# Side-chain replacements in a minibinder against a Fusarium AB hydrolase

The target is an AB hydrolase-1 domain-containing protein from Fusarium.

Target sequence: MASAQNIIKCAVLSTGRRISYSIARNSQDGLWIVLSNSFGADTTLYQPVAQRLASSGYRVLSYDHPGHGQSTPVKDVDNVEMEELINDIGELLRVLHIDSIRVWVGVSLGAASGIYLACRHPKLIQNLAYCACPPASFGALGIMPLEVFDKMRAQAEADGTTANVIRQIHYGWASKEWLDEHPDQDERLKLASSTLSLDGLRAMMTLQKNKLFDMRPLVPQLLESCEKVMFVKGDHDAHLNPLVDMMRDLVVKTAREKGIRGDVKIVTVPDSGHVMYLENESYFVDVIKEFIS

Starting binder sequence: GIKYVFRILRDVVEAGENGDDDRAKIAAESFLYFFKIQQASPDLTEEEVRELREVLGDYARRLAKALKEFDVEGLREILREVRRELEKQ

A model of the two together, with the target as the first chain:
């Protein structure tokens, strides 16, 4: 069982908004790690990773995106910007007196959140682990008809719940075969996604359509804000890997153009798709520890 | 239904055919992703899922192989073949 400090907590922010979070730590003195998840899953999915990192002496914060867990959804689900999505975690970090983060470990939406936060607060995040994230929304990349997101939203609205839509997304994250063979892990995934509110899903479908959601212009500032960047891919699900490579290539090119010799690393996690911290937890933890050692 | 899935996949393939090598790779990835998640779609019957696999399964396997081998020329040829198949649907 997790300690009382690993239990889900909820903060009421100066805005009146709530953010739910969990801290894993074995000491009061460890360097901070922040874990930021994909759209659709709450902090409970990260708890084993957080506990393993805490056992190595780090203090590990996991938090819920707007509309996930107990976190307040965005106010206007039809007009969603990444800068709004990071406001609550930004205030939570101040409330917790976290002014330096050894590594931000972000998967998909969590990686984007890290980039936007690093650009807003240039000295906050020392190192960024950018996991399984496209460089922009599908709308900005022009790679999926936008009606797909409208249909997913409409289905959740007709269902009165996000469960069917998020379940379809789960099969994009990990194979059906893997989930069938690991029913305990599949149950964790279903439970972590059960807290996704209808407004949380609405906001994310809006964000994926938003042609202005594009992190590529932020790369110069990212390189000035972080000491090291690592790109992390799962080896089994090749559907995001070219997009991760696109972002990695832009970061490498920009670093060379600016004369920066910062470390840019890419790692492939074996036997994993999108949720590599679930599918190969031990390898993922070791990769993070090595990156920041 | 299945007609919606075929239309979306056709649009994805067309975007890849009209773009550079990066767009072709992205289109193949988007095709594979959408094909994969549609097999768990509540909008498809078991018969429609079987039909989806029968029509597109070998194309999906070939696209995945071309991506893994970095065979962009082969990838483009497969995308053209898939587009022609989807126009029949």
């Amino acid at each position: 069982m997790a300690s009382a400090q690993n239990i889900i907590k909820c903060a009421v922010l100066s805005t009146g908004r709530r953010i739910s979070y969990s801290i894993a730590r074995n000491s009061q003195d460890g360097l901070w790690i922040v874990l930021s998840n994909s759209f659709g899953a709450d902090t409970t999915l990260y708890q084993p990773v957080a506990q393993r990192l805490a056992s190595s002496g780090y203090r590990v914060l996991s938090y819920d995106h707007p509309g996930h867990g107990q976190s307040t959804p965005v106010k206007d689900v039809d007009n969603v910007e990444m800068e709004e999505l990071i406001n609550d975690i930004g205030e939570l970090l101040r409330v917790l007196h976290i002014d330096s983060i050894r590594v931000w470990v972000g998967v998909s939406l969590g990686a984007a959140s890290g980039i936007y936060l690093a650009c807003r607060h240039p000295k906050l995040i020392q190192n960024l682990a950018y996991c399984a994230c496209p460089p922009a929304s599908f709308g900005a990349l022009g790679i999926m008809p936008l009606e797909v997101f409208d249909k997913m939203r409409a289905q959740a609205e007709a269902d009165g719940t996000t469960a069917n839509v998020i379940r379809q997304i789960h099969y994009g994250w990990a194979s059906k075969e893997w989930l069938d063979e690991h029913p305990d892990q599949d149950e964790r995934l279903k439970l972590a996604s059960s807290t996704l509110s209808l407004d949380g899903l609405r906001a994310m479908m809006t964000l994926q359509k938003n042609k202005l959601f594009d992190m590529r212009p932020l790369v110069p500032q990212l390189l000035e804000s972080c000491e090291k960047v690592m790109f992390v891919k799962g080896d089994h699900d090749a559907h995001l890997n070219p997009l991760v490579d696109m972002m990695r290539d832009l970061v490498v090119k920009t670093a060379r153009e600016k004369g920066i010799r910062g470390d840019v690393k890419i790692v492939t996690v074996p036997d994993s798709g999108h949720v590599m911290y679930l599918e190969n937890e031990s390898y993922f933890v070791d990769v993070i520890k090595e990156f920041i050692s | 239904g299945i007609k919606y899935v075929f239309r979306i996949l056709r649009d994805v393939v067309e975007a890849g055919e009209n773009g550079d090598d990066d767009r072709a790779k992205i289109a193949a990835e988007s095709f594979l992703y959408f094909f994969k998640i549609q097999q768990a779609s509540p909008d498809l019957t078991e018969e429609e899922v079987r039909e989806l696999r029968e029509v597109l399964g070998d194309y999906a396997r070939r696209l995945a192989k071309a991506l893994k081998e970095f065979d962009v020329e082969g990838l483009r040829e497969i995308l053209r073949e898939v587009r022609r198949e989807l126009e029949k649907q």

All structures and effects described here come from computation rather than from laboratory measurement.

## 1. I37Y

The first variant carries I37Y in the binder's second helix, where the isoleucine rests against target Q168 and hydrogen-bonds to it through the backbone. The replacement is predicted to be severely damaging. No reliable complex is modelled, possibly because the long aromatic side chain cannot fit where isoleucine does. The starting design remains the parent sequence, on which variants are built until one improves on it.

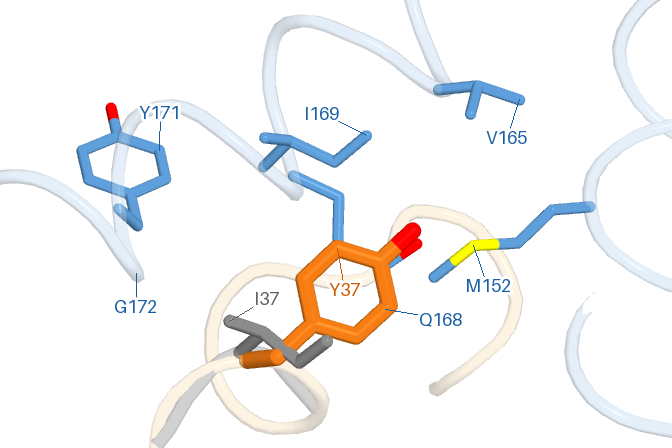
I37Y overlaid on the parent pose, with the old side chain in gray, the new one in orange and target residues, including M152, Q168 and Y171, in blue. Dashes in these pictures mark polar contacts in a single prediction; a bond that most other predictions lack is treated as absent in the text.

## 2. G1N

G1N adds a polar side chain to the binder's first residue, which only grazes target K151. Predicted affinity falls steeply, and the binder has no dependable placement. So marginal a contact does not explain the loss.

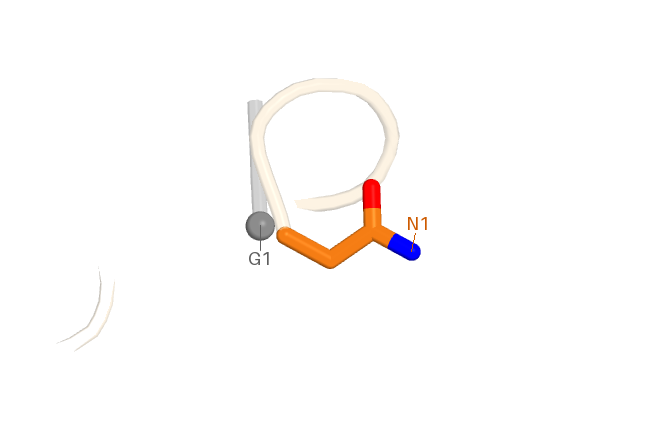
G1N, with no target residue near enough to be drawn.

## 3. I37L

I37L exchanges the isoleucine beside target Q168 for its isomer. This is predicted to diminish binding greatly, leaving no credible binding mode. Since both leucine and tyrosine fare badly, the site probably depends on isoleucine's particular shape, branched close to the backbone, more than on hydrophobicity alone.

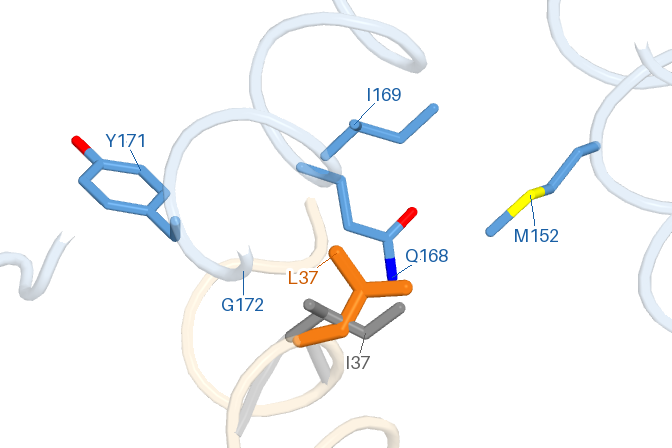
I37L overlaid on the parent pose, near target M152, Q168 and I169.

## 4. E29R/I37L

E29R/I37L combines the leucine next to target Q168 with a charge reversal in helix 2. Binder E29 lies against target H239 and P242 and hydrogen-bonds to the H239 backbone. The pair is predicted to be highly damaging, and its position on the target is uncertain. I37L alone already causes a large loss, so the arginine cannot be judged.

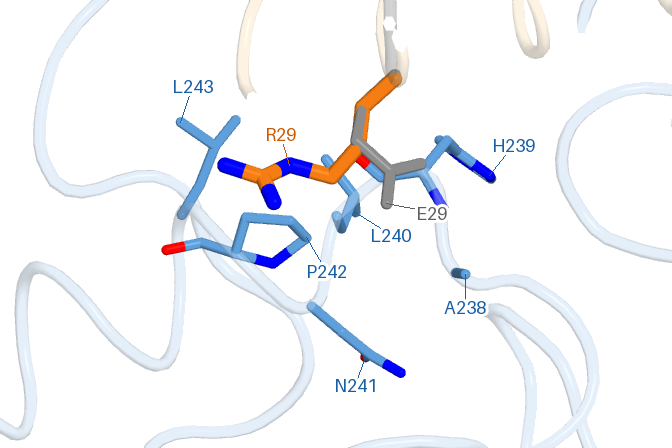
E29R overlaid on the parent pose, near target H239, P242 and L243.

## 5. K36V

K36V shortens a helix 2 lysine that brushes target Y171, G172, A174 and S175. A large fall in predicted affinity follows, with no trustworthy complex. Valine lacks lysine's reach and charge and is less suited to helices, any of which might contribute.

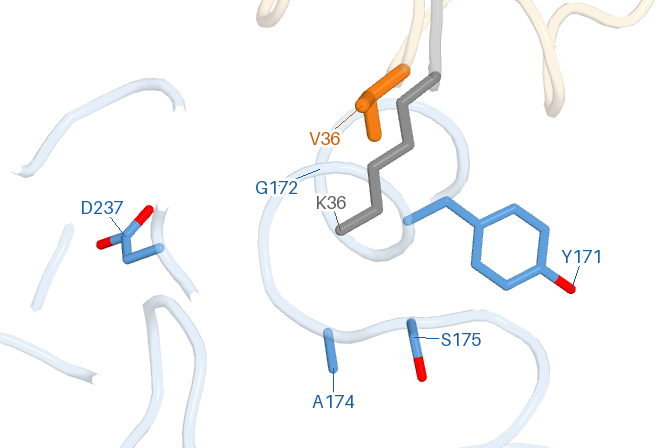
K36V beside target Y171, G172, A174 and S175.

## 6. F34R/D43R

F34R/D43R alters a helix 2 phenylalanine that leans on target V148 and a loop aspartate that forms a salt bridge with target K151. Together they are predicted to diminish binding sharply, and no convincing arrangement emerges. One arginine would bring charge to a nonpolar surface and the other would face a like charge, so either could be responsible.

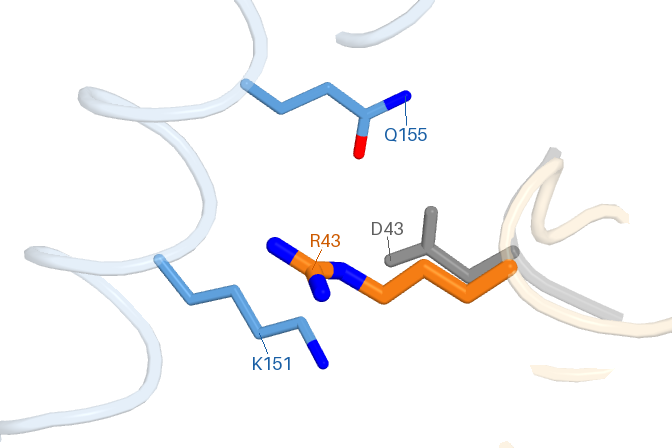
D43R overlaid on the parent pose, near target K151 and Q155.

## 7. Y4L

In helix 1, Y4L removes an aromatic ring that lies against target K151. Predicted affinity falls far below that of the parent sequence, and the new contacts cannot be assigned reliably. A flat ring may support the lysine's long side chain better than leucine can.

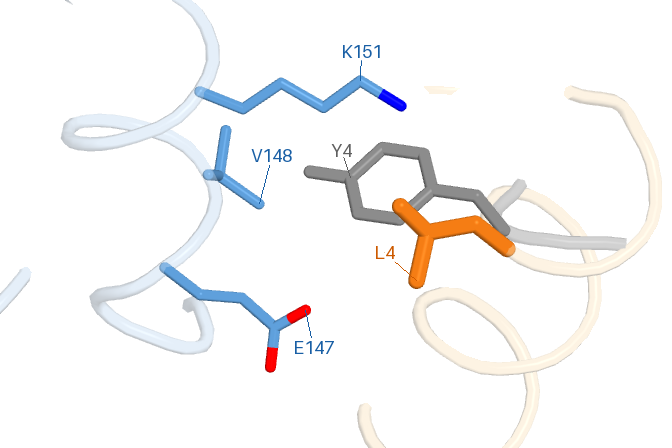
Y4L overlaid on the parent pose, near target E147, V148 and K151.

## 8. P42V

P42V replaces a loop proline in faint contact with target Q155, N164 and Q168. The variant is predicted to be very damaging and yields no well-defined complex. Those light contacts offer little explanation, although valine may suit this loop poorly.

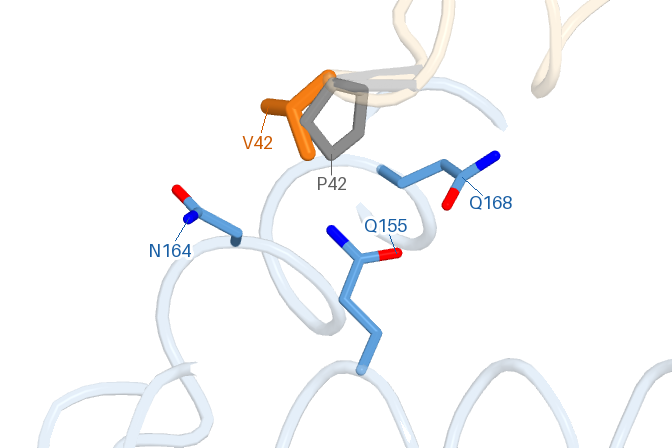
P42V overlaid on the parent pose, near target Q155, N164 and Q168.

## 9. F34L/L67I

F34L/L67I changes the phenylalanine on target V148 and a helix 3 leucine with no persistent target contact. The combination is predicted to be advantageous and becomes the parent sequence. Binder L34 now meets target M144, I67 still makes no steady contact, and binder D11 comes near the like-charged target E147. A better nonpolar fit at position 34 is plausible, but neither replacement is examined alone.

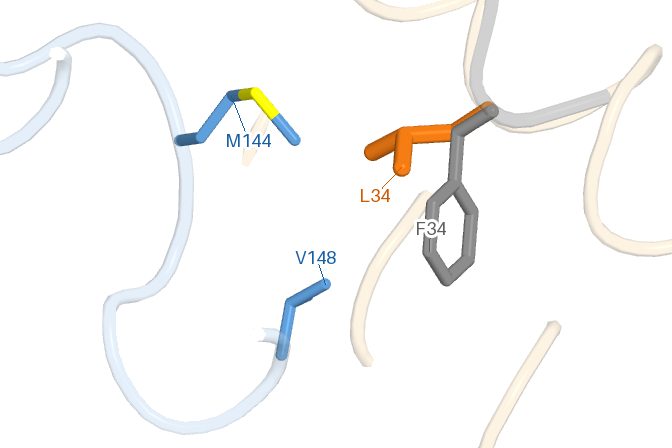
F34L beside target M144 and V148.

## 10. F70H

F70H places histidine at a binder loop position where phenylalanine has no lasting contact with the target. Predicted affinity rises, and the replacement is carried forward.

H70 only skims target D245. Elsewhere, binder A15, K25 and I26 gain contacts with target I143, M246 and L141, respectively. Binder D11 is no longer close to target E147, and binder E29 loses contact with target A238. The benefit may therefore be indirect, arising from a small shift in how the binder sits.

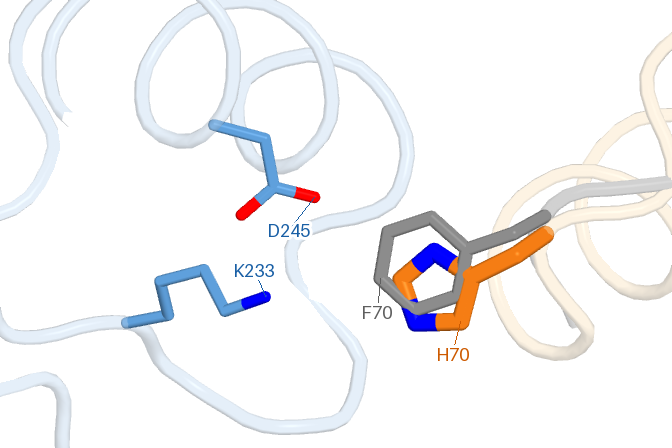
F70H near target K233 and D245, with the earlier binder overlaid on the new pose.

## 11. V12G

V12G strips the side chain from a helix 1 valine that covers target I143 and P145. It is predicted to diminish binding and is not kept. Glycine retains just a glancing contact with target P145. Despite some new contacts elsewhere, binder A15 and R23 lose target I143, and binder D22 loses target M246. Poorer coverage of this hydrophobic patch and a more flexible helix are likely causes.

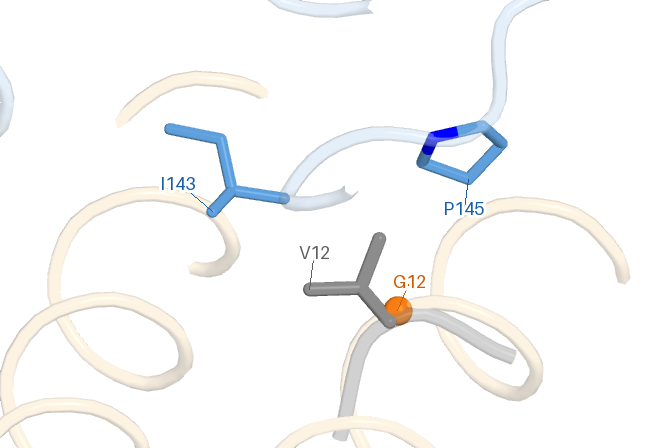
V12G beside target I143 and P145.

## 12. I26W

I26W enlarges a helix 2 residue nestled among target L141, I143 and M246. Here predicted affinity falls drastically, and the binder cannot be placed with confidence. Although the surroundings are hydrophobic, tryptophan is probably too bulky for them.

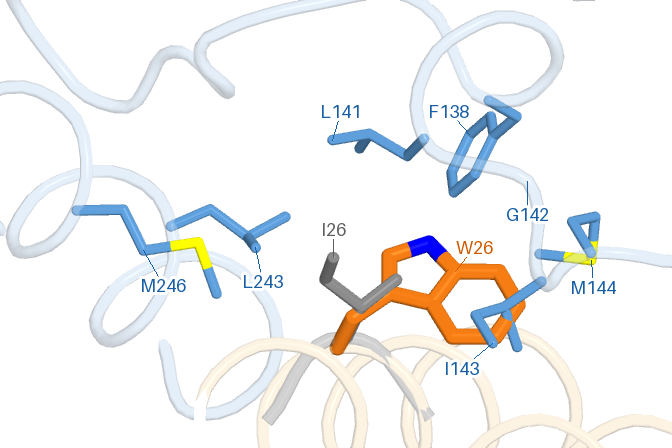
I26W overlaid on the parent pose, among target L141, I143, L243 and M246.

## 13. G16I/P42S

G16I/P42S replaces a helix 1 glycine that scarcely reaches target I143 and the loop proline, which now rests on target Q155. The pair is predicted to be strongly damaging, with no reliable bound structure. Crowding at position 16 or an altered loop could be the cause, but the two cannot be separated.

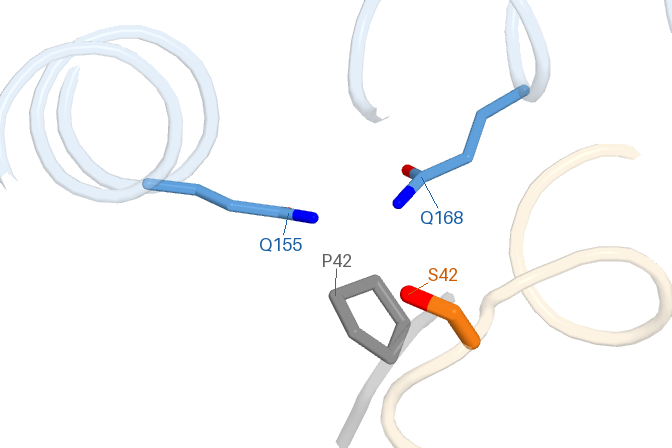
P42S beside target Q155 and Q168.

## 14. E29S

E29S puts a small, neutral side chain in place of the helix 2 glutamate, which in the current parent sequence contacts target H239 and L243. This is predicted to boost binding greatly, and the variant becomes the parent sequence.

S29 preserves those contacts and hydrogen-bonds to the backbone of target H239, as glutamate does in the starting design. Binder A27 also gains contact with target I143, and binder L32 with target H239. Serine plausibly lets the helix settle closer while satisfying a backbone polar group without burying a charge.

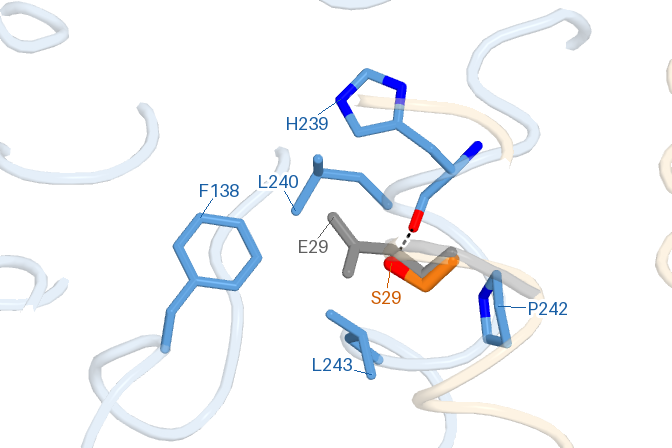
E29S beside target F138, H239, P242 and L243.

## 15. P42T

P42T substitutes threonine for the proline against target Q155. The replacement is predicted to be tolerated, with essentially no change, so the parent sequence stands. T42 contacts target N164 instead, while binder S30 loses target M144. Proline thus appears dispensable here. The contrast with similarly shaped valine could reflect threonine's hydroxyl or the different parent sequence.

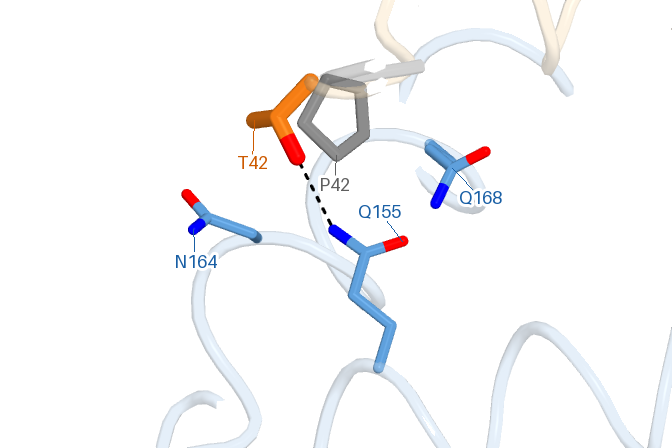
P42T beside target Q155, N164 and Q168.

## 16. Q39Y

Q39Y introduces a ring at a helix 2 position that has no consistent target contact. Predicted affinity stays about level, and glutamine is retained. Y39 lies against target Y171 and K176, binder Y4 gains a hydrogen bond to target E147, and binder A40 reaches target R167. These additions may be too exposed to yield a net benefit.

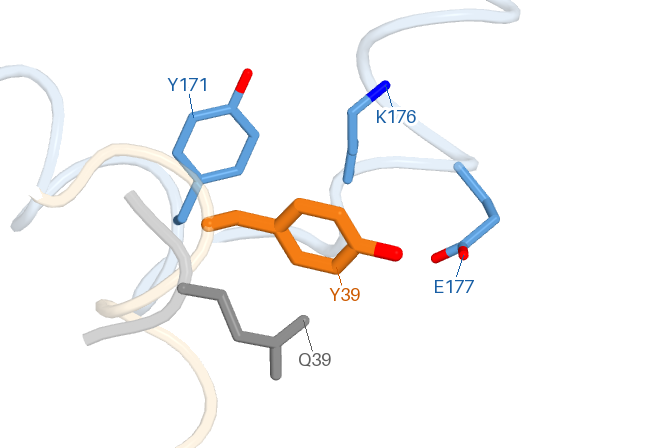
Q39Y beside target Y171, K176 and E177.

## 17. G16W/I26F

G16W/I26F enlarges both the glycine at the fringe of target I143 and the isoleucine among target L141, I143 and M246. The variant is predicted to be damaging and is set aside. W16 still hardly contacts target I143, whereas F26 keeps the isoleucine's partners and adds target L243. Binder Y33 gains target M144, but binder V12 loses target I143 and binder D11 again approaches target E147. Extra bulk may displace helix 1, though neither replacement can be singled out.

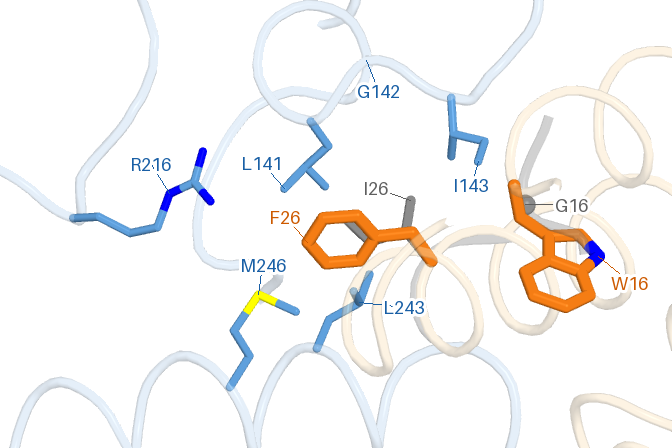
G16W/I26F near target L141, I143, L243 and M246.

## The final design and the target's preferences

The best design is variant 14, which carries E29S/F34L/L67I/F70H and is predicted to bind far better than the starting design.

Final binder sequence: GIKYVFRILRDVVEAGENGDDDRAKIAASSFLYLFKIQQASPDLTEEEVRELREVLGDYARRLAKAIKEHDVEGLREILREVRRELEKQ

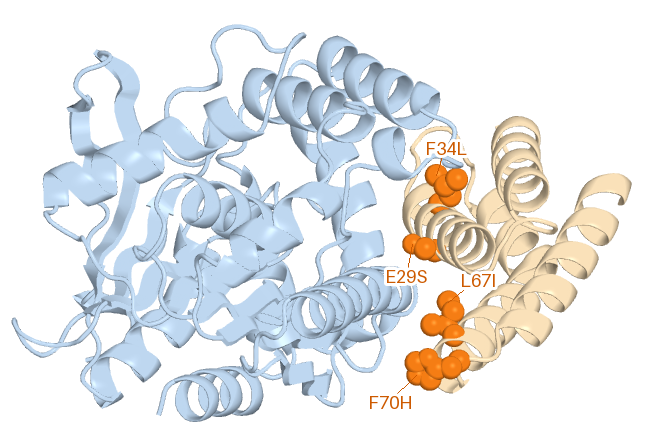
The whole final complex, with the target in pale blue, the binder in pale orange and side chains that differ from the start as orange spheres.

The predictions favor an interface carried by helix 2 and supported by helix 1, with medium-sized aliphatic side chains on the target's nonpolar surfaces. Binder V12 covers target I143 and P145, binder I26 fits among target L141, I143 and M246, and binder I37 meets target M152 and Q168. Binder L34, on target M144 and V148, is favored jointly with I67, which reaches target P242 in the final model.

Among polar residues, the clearest preference is for a small hydrogen-bonding serine at binder position 29, facing the backbone of target H239. Histidine is preferred to phenylalanine at position 70. The final model also retains binder Y4 against target K151, salt bridges from binder R7 and D43 to target E147 and K151, and binder K36, now hydrogen-bonded to the backbone of target G172.

The predictions argue against glycine at binder position 12, tryptophan at 26, and leucine or tyrosine at 37, as well as G1N, Y4L, K36V and P42V, at least in the starting design. Overall, they favor side chains that fit the target closely over larger ones that merely add contacts.